Q: The target is a putative rad60/SUMO-like, ubiquitin-related domain protein from Helianthus annuus: MDNKISESGDSIKVIVKDQHDVKMYFMMKKDVPVKKLLLDYCRRQRLVFREVNFLLNGSRFQPHLTPNELEMETGDEFEAMSPVLGGAGA

My starting antibody Fv, numbered sequentially along each chain, is: VH: EVQLQESGPGLVQPSQSLSITCTVSGFSLSRYEVHWVRQSPGKGLEWLGVILARGKAHYNAAFISRLSISKDNSKSQVFFKMNSLQTNDTAIYFCVRDNGTYLVLHYWGQGTLVTVSA VL: DVLMTQTPLSLPVSLGDQASISCRSSQTLLMFGYGDALEWYLQKPGQSPKLLIYKASNRASGVPDRFSGSGSGTDFTLKISRVEAADLGVYYCFQNLVYPFTFGGGTKLEIK

Predicted starting complex, target first:
Amino acid sequence: MDNKISESGDSIKVIVKDQHDVKMYFMMKKDVPVKKLLLDYCRRQRLVFREVNFLLNGSRFQPHLTPNELEMETGDEFEAMSPVLGGAGA
Amino acid sequence: EVQLQESGPGLVQPSQSLSITCTVSGFSLSRYEVHWVRQSPGKGLEWLGVILARGKAHYNAAFISRLSISKDNSKSQVFFKMNSLQTNDTAIYFCVRDNGTYLVLHYWGQGTLVTVSA
Amino acid sequence: DVLMTQTPLSLPVSLGDQASISCRSSQTLLMFGYGDALEWYLQKPGQSPKLLIYKASNRASGVPDRFSGSGSGTDFTLKISRVEAADLGVYYCFQNLVYPFTFGGGTKLEIK
Repeated sequence: MDNKISESGDSIKVIVKDQHDVKMYFMMKKDVPVKKLLLDYCRRQRLVFREVNFLLNGSRFQPHLTPNELEMETGDEFEAMSPVLGGAGA
Repeated sequence: EVQLQESGPGLVQPSQSLSITCTVSGFSLSRYEVHWVRQSPGKGLEWLGVILARGKAHYNAAFISRLSISKDNSKSQVFFKMNSLQTNDTAIYFCVRDNGTYLVLHYWGQGTLVTVSA
Repeated sequence: DVLMTQTPLSLPVSLGDQASISCRSSQTLLMFGYGDALEWYLQKPGQSPKLLIYKASNRASGVPDRFSGSGSGTDFTLKISRVEAADLGVYYCFQNLVYPFTFGGGTKLEIK
């Protein structure tokens, strides 16, 4: 069977999870800034991007970088952390 | 012409280790992922793990304590090693290339039968 | 782990019949920007599995249009509109969203 599936290595599967370990799965292109994905996540979750602290595999990162520049691979996780939703009391 | 071929021991004694080599051609391991799947009469098809193009592996949690997957890009070989085999590990073991990053299991090896018997 | 439940386990048919196979997942398989991470495979005797359907409803290259996939979220169906002898074998659904990736238990399509 000649399979011409064009879902090429130009995209990766990325996970964004909240502070309650609720995960959403996204497909994104490796040459597009990760901020685009994070803005899409915030829109779907009715969050304001500037109010959310995102970690990539537990570390800080620059949101304007692409998956290629961040050396991301399929299965990498962003963690969405909001001081209002997940703050440790005052 | 993408090809994958598994080479394994055939027969393994209980408690011993299993090593299978998957030799690939028609593509570069630096650009594609290779998955491992087994098929047994009792459990059907089971996904065991994957080694990504950049060399990171992900494992089925049921096997993570005894399974390692590695590769040598220059030799076009992927290595599967599983420790502490028991009789219920008897299965046909496949290496499988995806068709991109979406983990579609498109190019399958022929499979190698591994029998675990005293 | 995501449980993939296929029904029926065995599906006897006459050639030319319509066949329908169900697959249900224990959680949603939706991946935003992609679709449902649900695939269908056919394994004929003595062969490796072969991809039929990806993204729940997309036929792989070379797969006849009598095969159709449908469903979303957690409930998926594979239909074969006119079964031919070449279609006999075991059908598996497969999710590739959540590690570990998991297969359904299989549905054997066989002549009645």

A: Every structure and binding outcome here is a computer prediction, not a measurement.

Q: Tell me if heavy G100Q with light L97D compromises binding.

A: Yes, predicted binding is badly compromised. In the parent sequence, heavy Gly100 grazes target Ser8 and Gly9, while light Leu97 rests against target Tyr25 and hydrogen-bonds through its backbone to Lys13. The variant has no reliable pose. A charged aspartate may suit that aromatic neighbour poorly, but either edit could be responsible.

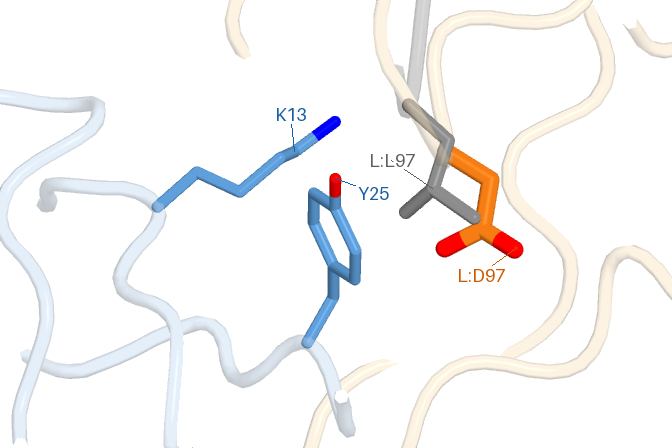
Light L97D near target Lys13 and Tyr25, with the old side chain gray, the new one orange and target residues blue. These views use one predicted model apiece and draw its polar contacts as dashes; some don't hold up in repeat predictions, and the text doesn't count them.

Q: Would ordering heavy L52I with light L97P give me a better binder?

A: No, a far worse one is predicted, with no dependable placement. Heavy Leu52 normally lies against target Glu73, and isoleucine branches closer to the backbone. Proline could distort the light loop that meets target Lys13 and Tyr25, though the two effects can't be separated.

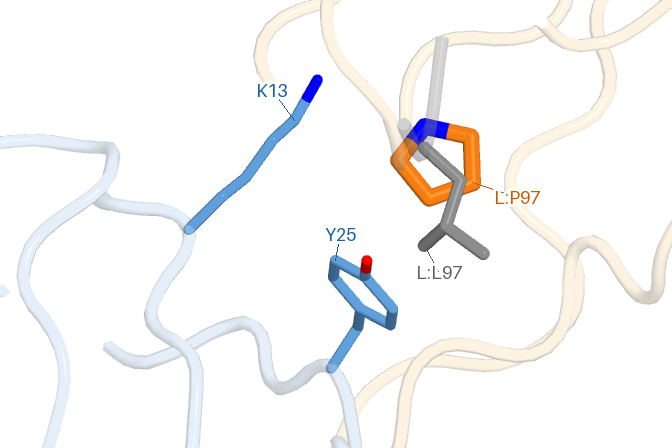
Light L97P beside target Lys13 and Tyr25.

Q: What's your verdict on light M31W, F32W and L97F: a help, a hindrance, or neither?

A: A major hindrance in the model, leaving no trustworthy pose. In the parent sequence, light Met31 nestles among target Lys13, Tyr25, Phe26 and Met27. Light Phe32 contacts target Met24, Phe26 and Arg44, and pairs its backbone with Tyr25 and Met27. Enlarging both along with light Leu97 probably overcrowds this patch.

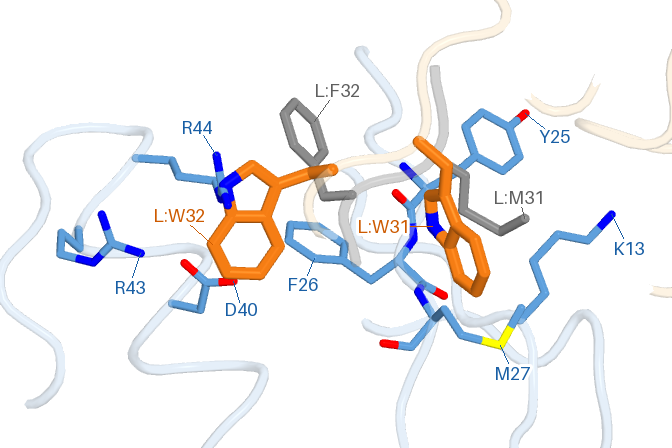
Light M31W and F32W laid onto the parent pose, with target Lys13, Tyr25, Phe26, Met27 and Arg44.

Q: What happens to binding if we go with heavy G100N and light F32Y?

A: It's predicted to improve, and this becomes the parent sequence. Where glycine offered little, heavy Asn100 hydrogen-bonds to target Asp10 and pairs backbones with Ser11. Light Tyr32 keeps phenylalanine's contacts. Heavy Arg97 gains a salt bridge to target Glu7, while heavy Arg54 loses one to Glu73. The new bonds point toward asparagine, but this step doesn't isolate it.

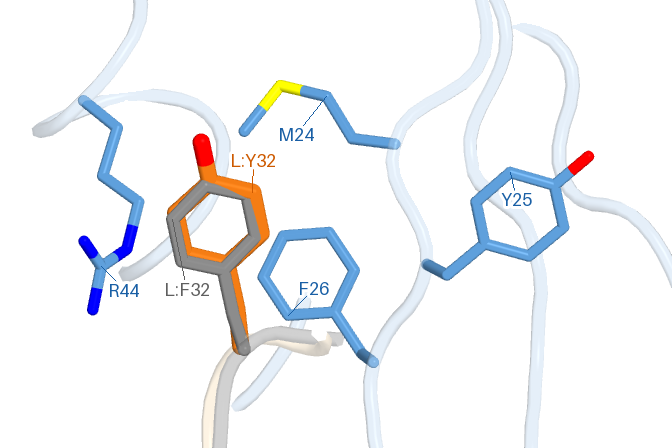
Light F32Y among target Met24, Tyr25, Phe26 and Arg44.

Q: Estimate whether heavy N100G and T101S with light Y32F improve, impair, or maintain binding.

A: They likely impair it. The two reversions remove heavy Asn100's bonds to target Asp10 and Ser11 while leaving contacts at light position 32 unchanged. Heavy Ser101 touches target Ser11 and Ile12 but lacks threonine's bonds to the Ser8 and Gly9 backbones. A thinner hydrogen-bond network may explain the decline.

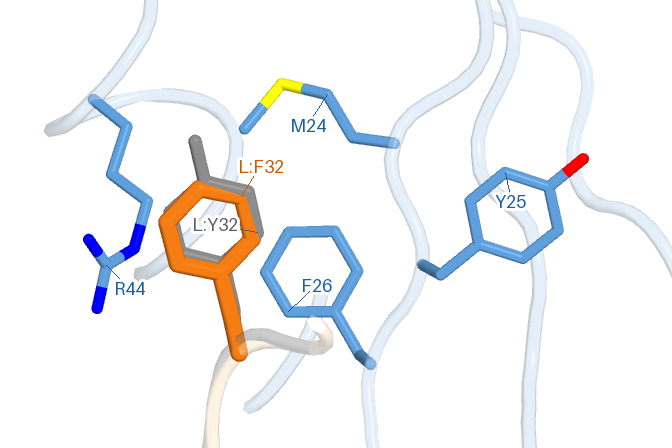
Light Y32F among target Met24, Tyr25, Phe26 and Arg44.

Q: Tell me if heavy R97Y and Y102K with light Y99R compromise binding.

A: Yes, modelled binding weakens. Light Arg99 bonds to the backbone of target Thr74, which tyrosine only brushed. However, heavy Arg97's salt bridge to target Glu7 and heavy Tyr102's contact with Ile5 disappear. The antibody shifts, and heavy Asn100 loses its bond to target Asp10.

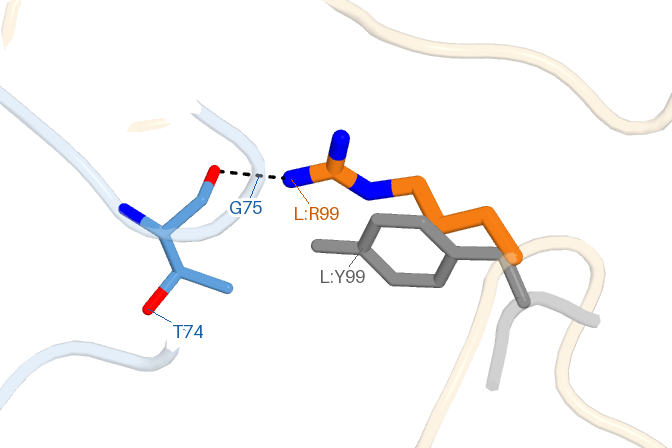
Light Y99R near target Thr74 and Gly75.

Q: Would ordering heavy D98E with light G33L and Y54D improve on what I have?

A: No, expect a much worse binder. Light Leu33 reaches target Phe26, where glycine only skimmed Met27, and heavy Glu98 makes a faint new contact with target Ser8. But light Asp54 gives up tyrosine's packing against target Ile5, and the pose moves, breaking heavy Arg97's salt bridge to Glu7. Those losses may outweigh the added packing.

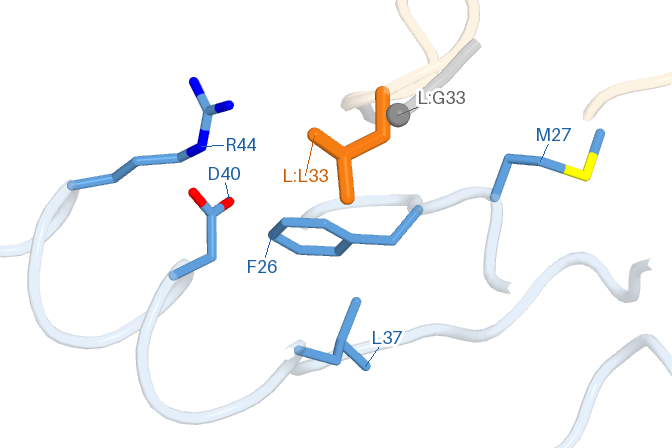
Light G33L with target Phe26, Met27, Leu37, Asp40 and Arg44.

Q: Could you give me your verdict on heavy K56R with light G33N?

A: A predicted help, so both edits join the parent sequence. Light Asn33 hydrogen-bonds to target Asp40, offering an amide that glycine lacks. Heavy position 56 merely trades a glancing contact with target Glu73 for one with Asp76. Elsewhere, heavy Arg54 forms a salt bridge with target Glu71, and light Asn96 adds a bond to target Lys13. Either edit may contribute.

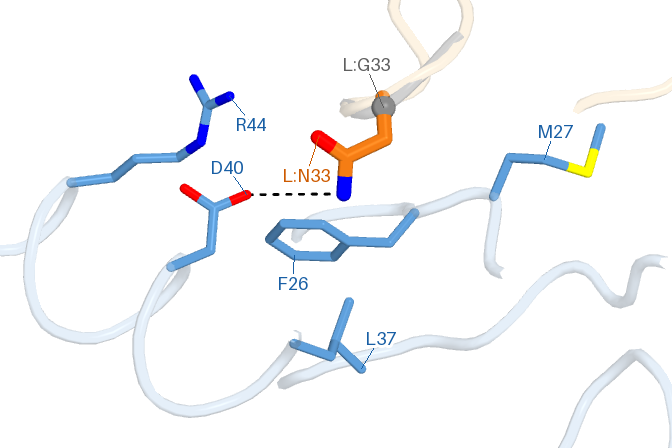
Light G33N with target Phe26, Met27, Leu37, Asp40 and Arg44.

Q: What happens if we go with heavy Y102K plus light N96S and F101Y?

A: Computed binding improves, and all three carry forward. Light Tyr101 hydrogen-bonds to target Lys13, presumably through the hydroxyl that phenylalanine lacks. Light Ser96 keeps the backbone bond to that lysine but drops asparagine's side-chain bond. Heavy Lys102 again gives up target Ile5, and as the pose shifts, heavy Arg31 replaces Arg97 as target Glu7's salt-bridge partner. Y102K also appeared in a losing step, so its own effect is unclear.

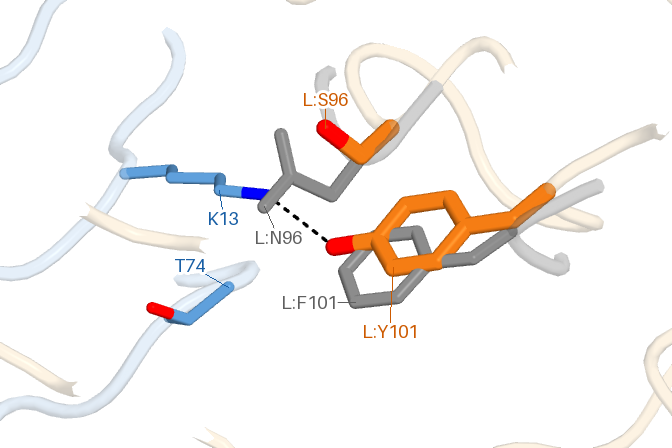
Light N96S and F101Y near target Lys13 and Thr74.

Q: Estimate whether heavy L52Y with light V98F improves, impairs, or maintains binding.

A: It likely impairs it severely. Heavy Tyr52 retains leucine's contact with target Glu73 and adds a bond to Thr74's backbone, while light Phe98, like valine, meets target Tyr25. Yet heavy Arg54 loses its bonds to target Glu71 and Glu73. Like charges also approach: heavy Glu33 nears target Glu73, and heavy Arg54 nears target Lys30. The added bulk may upset charge pairing.

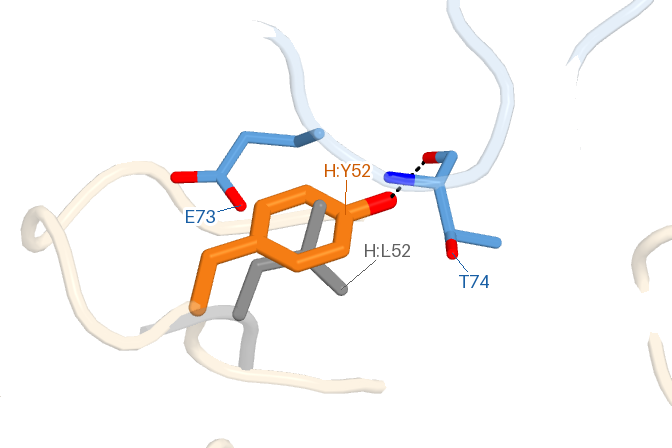
Heavy L52Y beside target Glu73 and Thr74.

Q: Tell me if heavy S30T with light Y99T compromises binding.

A: Yes, the prediction is weaker. Only marginal contacts vanish at the edited sites: heavy Ser30's with target Asp2 and Lys4, and light Tyr99's with target Thr74. Light Tyr101 also loses its bond to target Lys13, suggesting an indirect effect on the loop.

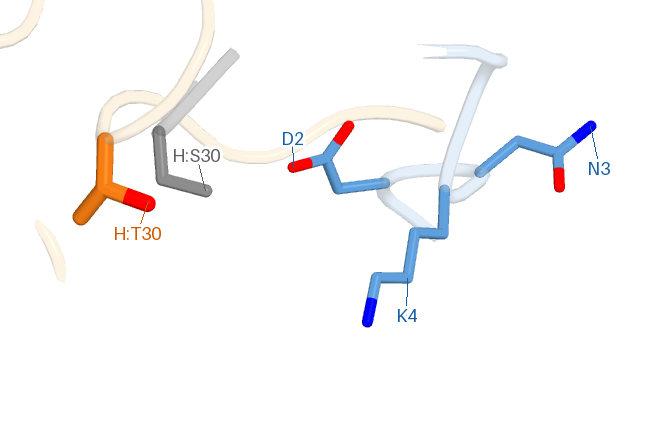
Heavy S30T near target Asp2, Asn3 and Lys4.

Q: Would ordering heavy T101N with light N33G give me a better binder?

A: No, a worse one by prediction. Heavy Asn101 bonds to the backbone of target Ser11, which threonine now scarcely reaches, but light Gly33 cannot keep the bond to target Asp40. Heavy Arg54's salt bridge to target Glu71 goes too. The new contact apparently doesn't compensate.

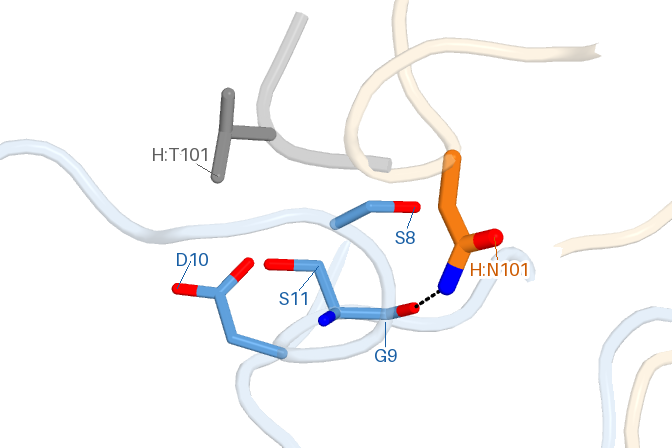
Heavy T101N near target Ser8, Gly9, Asp10 and Ser11, with the old binder laid onto the new pose.

Q: Is heavy S30V with light Y32N a help, a hindrance, or neither?

A: A hindrance to predicted binding. Heavy Val30 loses serine's faint contacts, and the pose shifts. Light Asn32 preserves the backbone pairing and adds hydrogen bonds to target Tyr25 and Arg44, but no longer covers Met24. An aromatic ring may be worth more here than extra polar bonds.

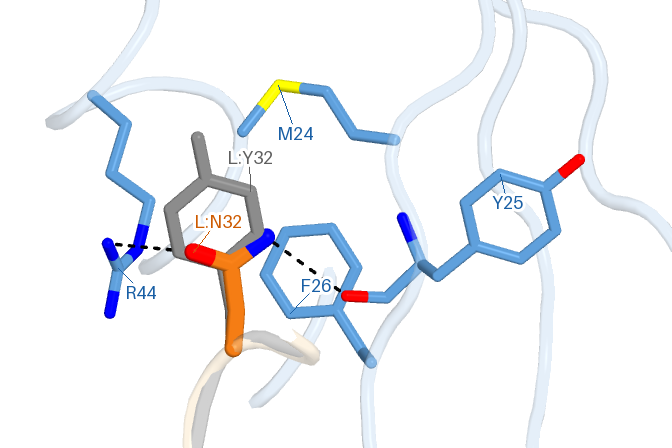
Light Y32N among target Met24, Tyr25, Phe26 and Arg44.

Q: What happens to binding with light N33P and Y101F?

A: It gets much weaker in the model. Neither new side chain can donate a hydrogen bond, and the links to target Asp40 and Lys13 both disappear. Proline may also strain the loop. The antibody repositions, losing heavy Ala53's bond to target Glu73 and heavy Arg54's salt bridge to Glu71.

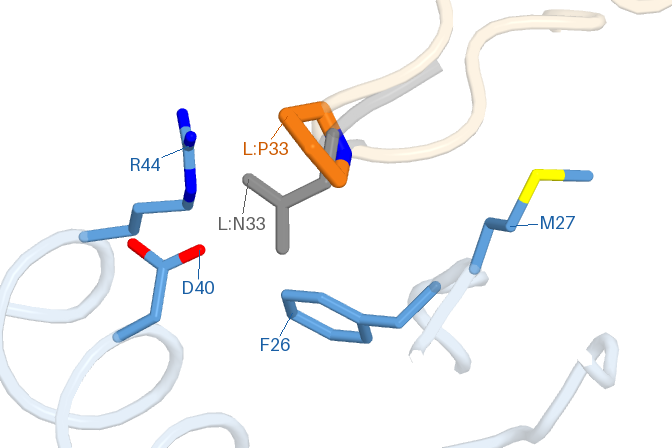
Light N33P with target Phe26, Met27, Asp40 and Arg44.

Q: Estimate the effect of heavy T101S with light M31A.

A: It likely impairs binding greatly. Light Met31 spans target Lys13, Tyr25, Phe26 and Met27, whereas alanine hardly reaches Tyr25. Heavy Ser101 loses only slight contacts, but the pose changes and salt bridges to target Glu7 and Glu71 break. Lost methionine packing is the more plausible cause, though it isn't isolated.

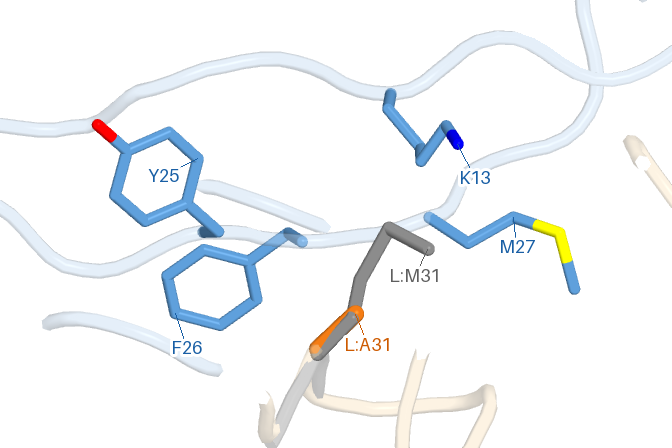
Light M31A among target Lys13, Tyr25, Phe26 and Met27.

Q: Tell me if heavy A53P with light L30P compromises binding.

A: No, predicted binding is about the same, and the parent sequence stays. Heavy Pro53, lacking an amide hydrogen, loses alanine's backbone bond to target Glu73. Light Pro30 grazes target Tyr25 as leucine did. Light Leu97 gains a backbone bond to target Lys13 while heavy Leu103 loses contact with it, so the changes may cancel.

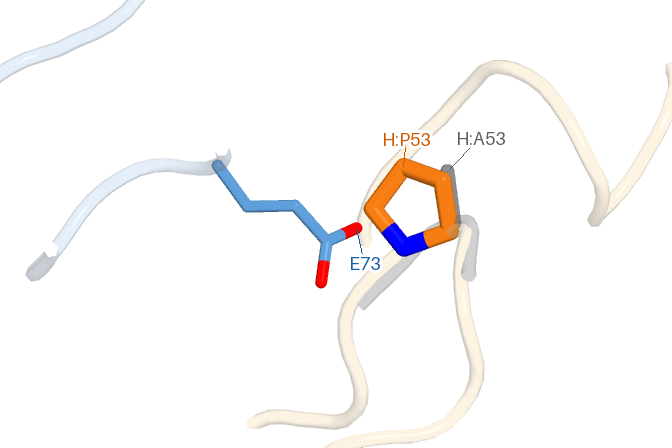
Heavy A53P beside target Glu73.

Q: Which design comes out best overall?

A: The one carrying heavy K56R, G100N and Y102K with light F32Y, G33N, N96S and F101Y. Its interface is confidently modelled, and it is predicted to bind far better than the start: VH: EVQLQESGPGLVQPSQSLSITCTVSGFSLSRYEVHWVRQSPGKGLEWLGVILARGRAHYNAAFISRLSISKDNSKSQVFFKMNSLQTNDTAIYFCVRDNNTKLVLHYWGQGTLVTVSA VL: DVLMTQTPLSLPVSLGDQASISCRSSQTLLMYNYGDALEWYLQKPGQSPKLLIYKASNRASGVPDRFSGSGSGTDFTLKISRVEAADLGVYYCFQSLVYPYTFGGGTKLEIK

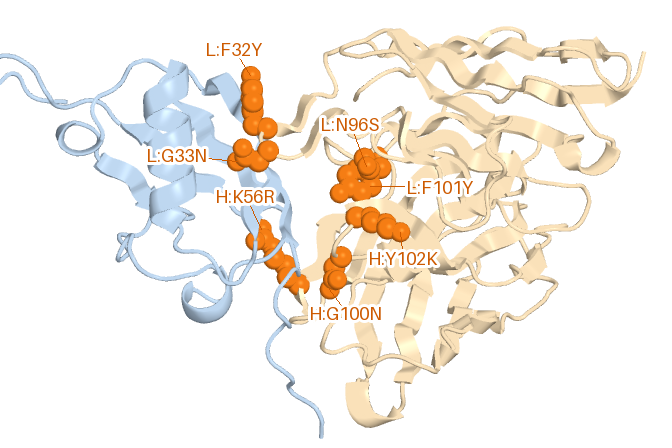
The final complex, with the target pale blue, the binder pale orange and side chains that differ from the start as orange spheres.

Q: What does this target want from a binder?

A: The predictions favor nonpolar packing along the target's Met24 to Met27 strand: a long, flexible side chain at light 31 and an aromatic at light 32, supported by light Tyr34, Leu97 and Val98 and heavy Leu103. Around that, they favor hydrogen-bond donors, with light Asn33, light Tyr101 and heavy Asn100 meeting target Asp40, Lys13 and Asp10 respectively. The target's acidic loops suit arginine: heavy Arg31 pairs with target Glu7 and Asp10, heavy Arg54 with Glu71, and heavy Arg56 with Asp76.

Because the edits come in groups, single-position lessons remain inferences. Still, the predictions argue against shrinking light Met31, crowding the strand with larger rings, replacing light Leu97 or heavy Leu52, and removing those hydrogen-bond donors.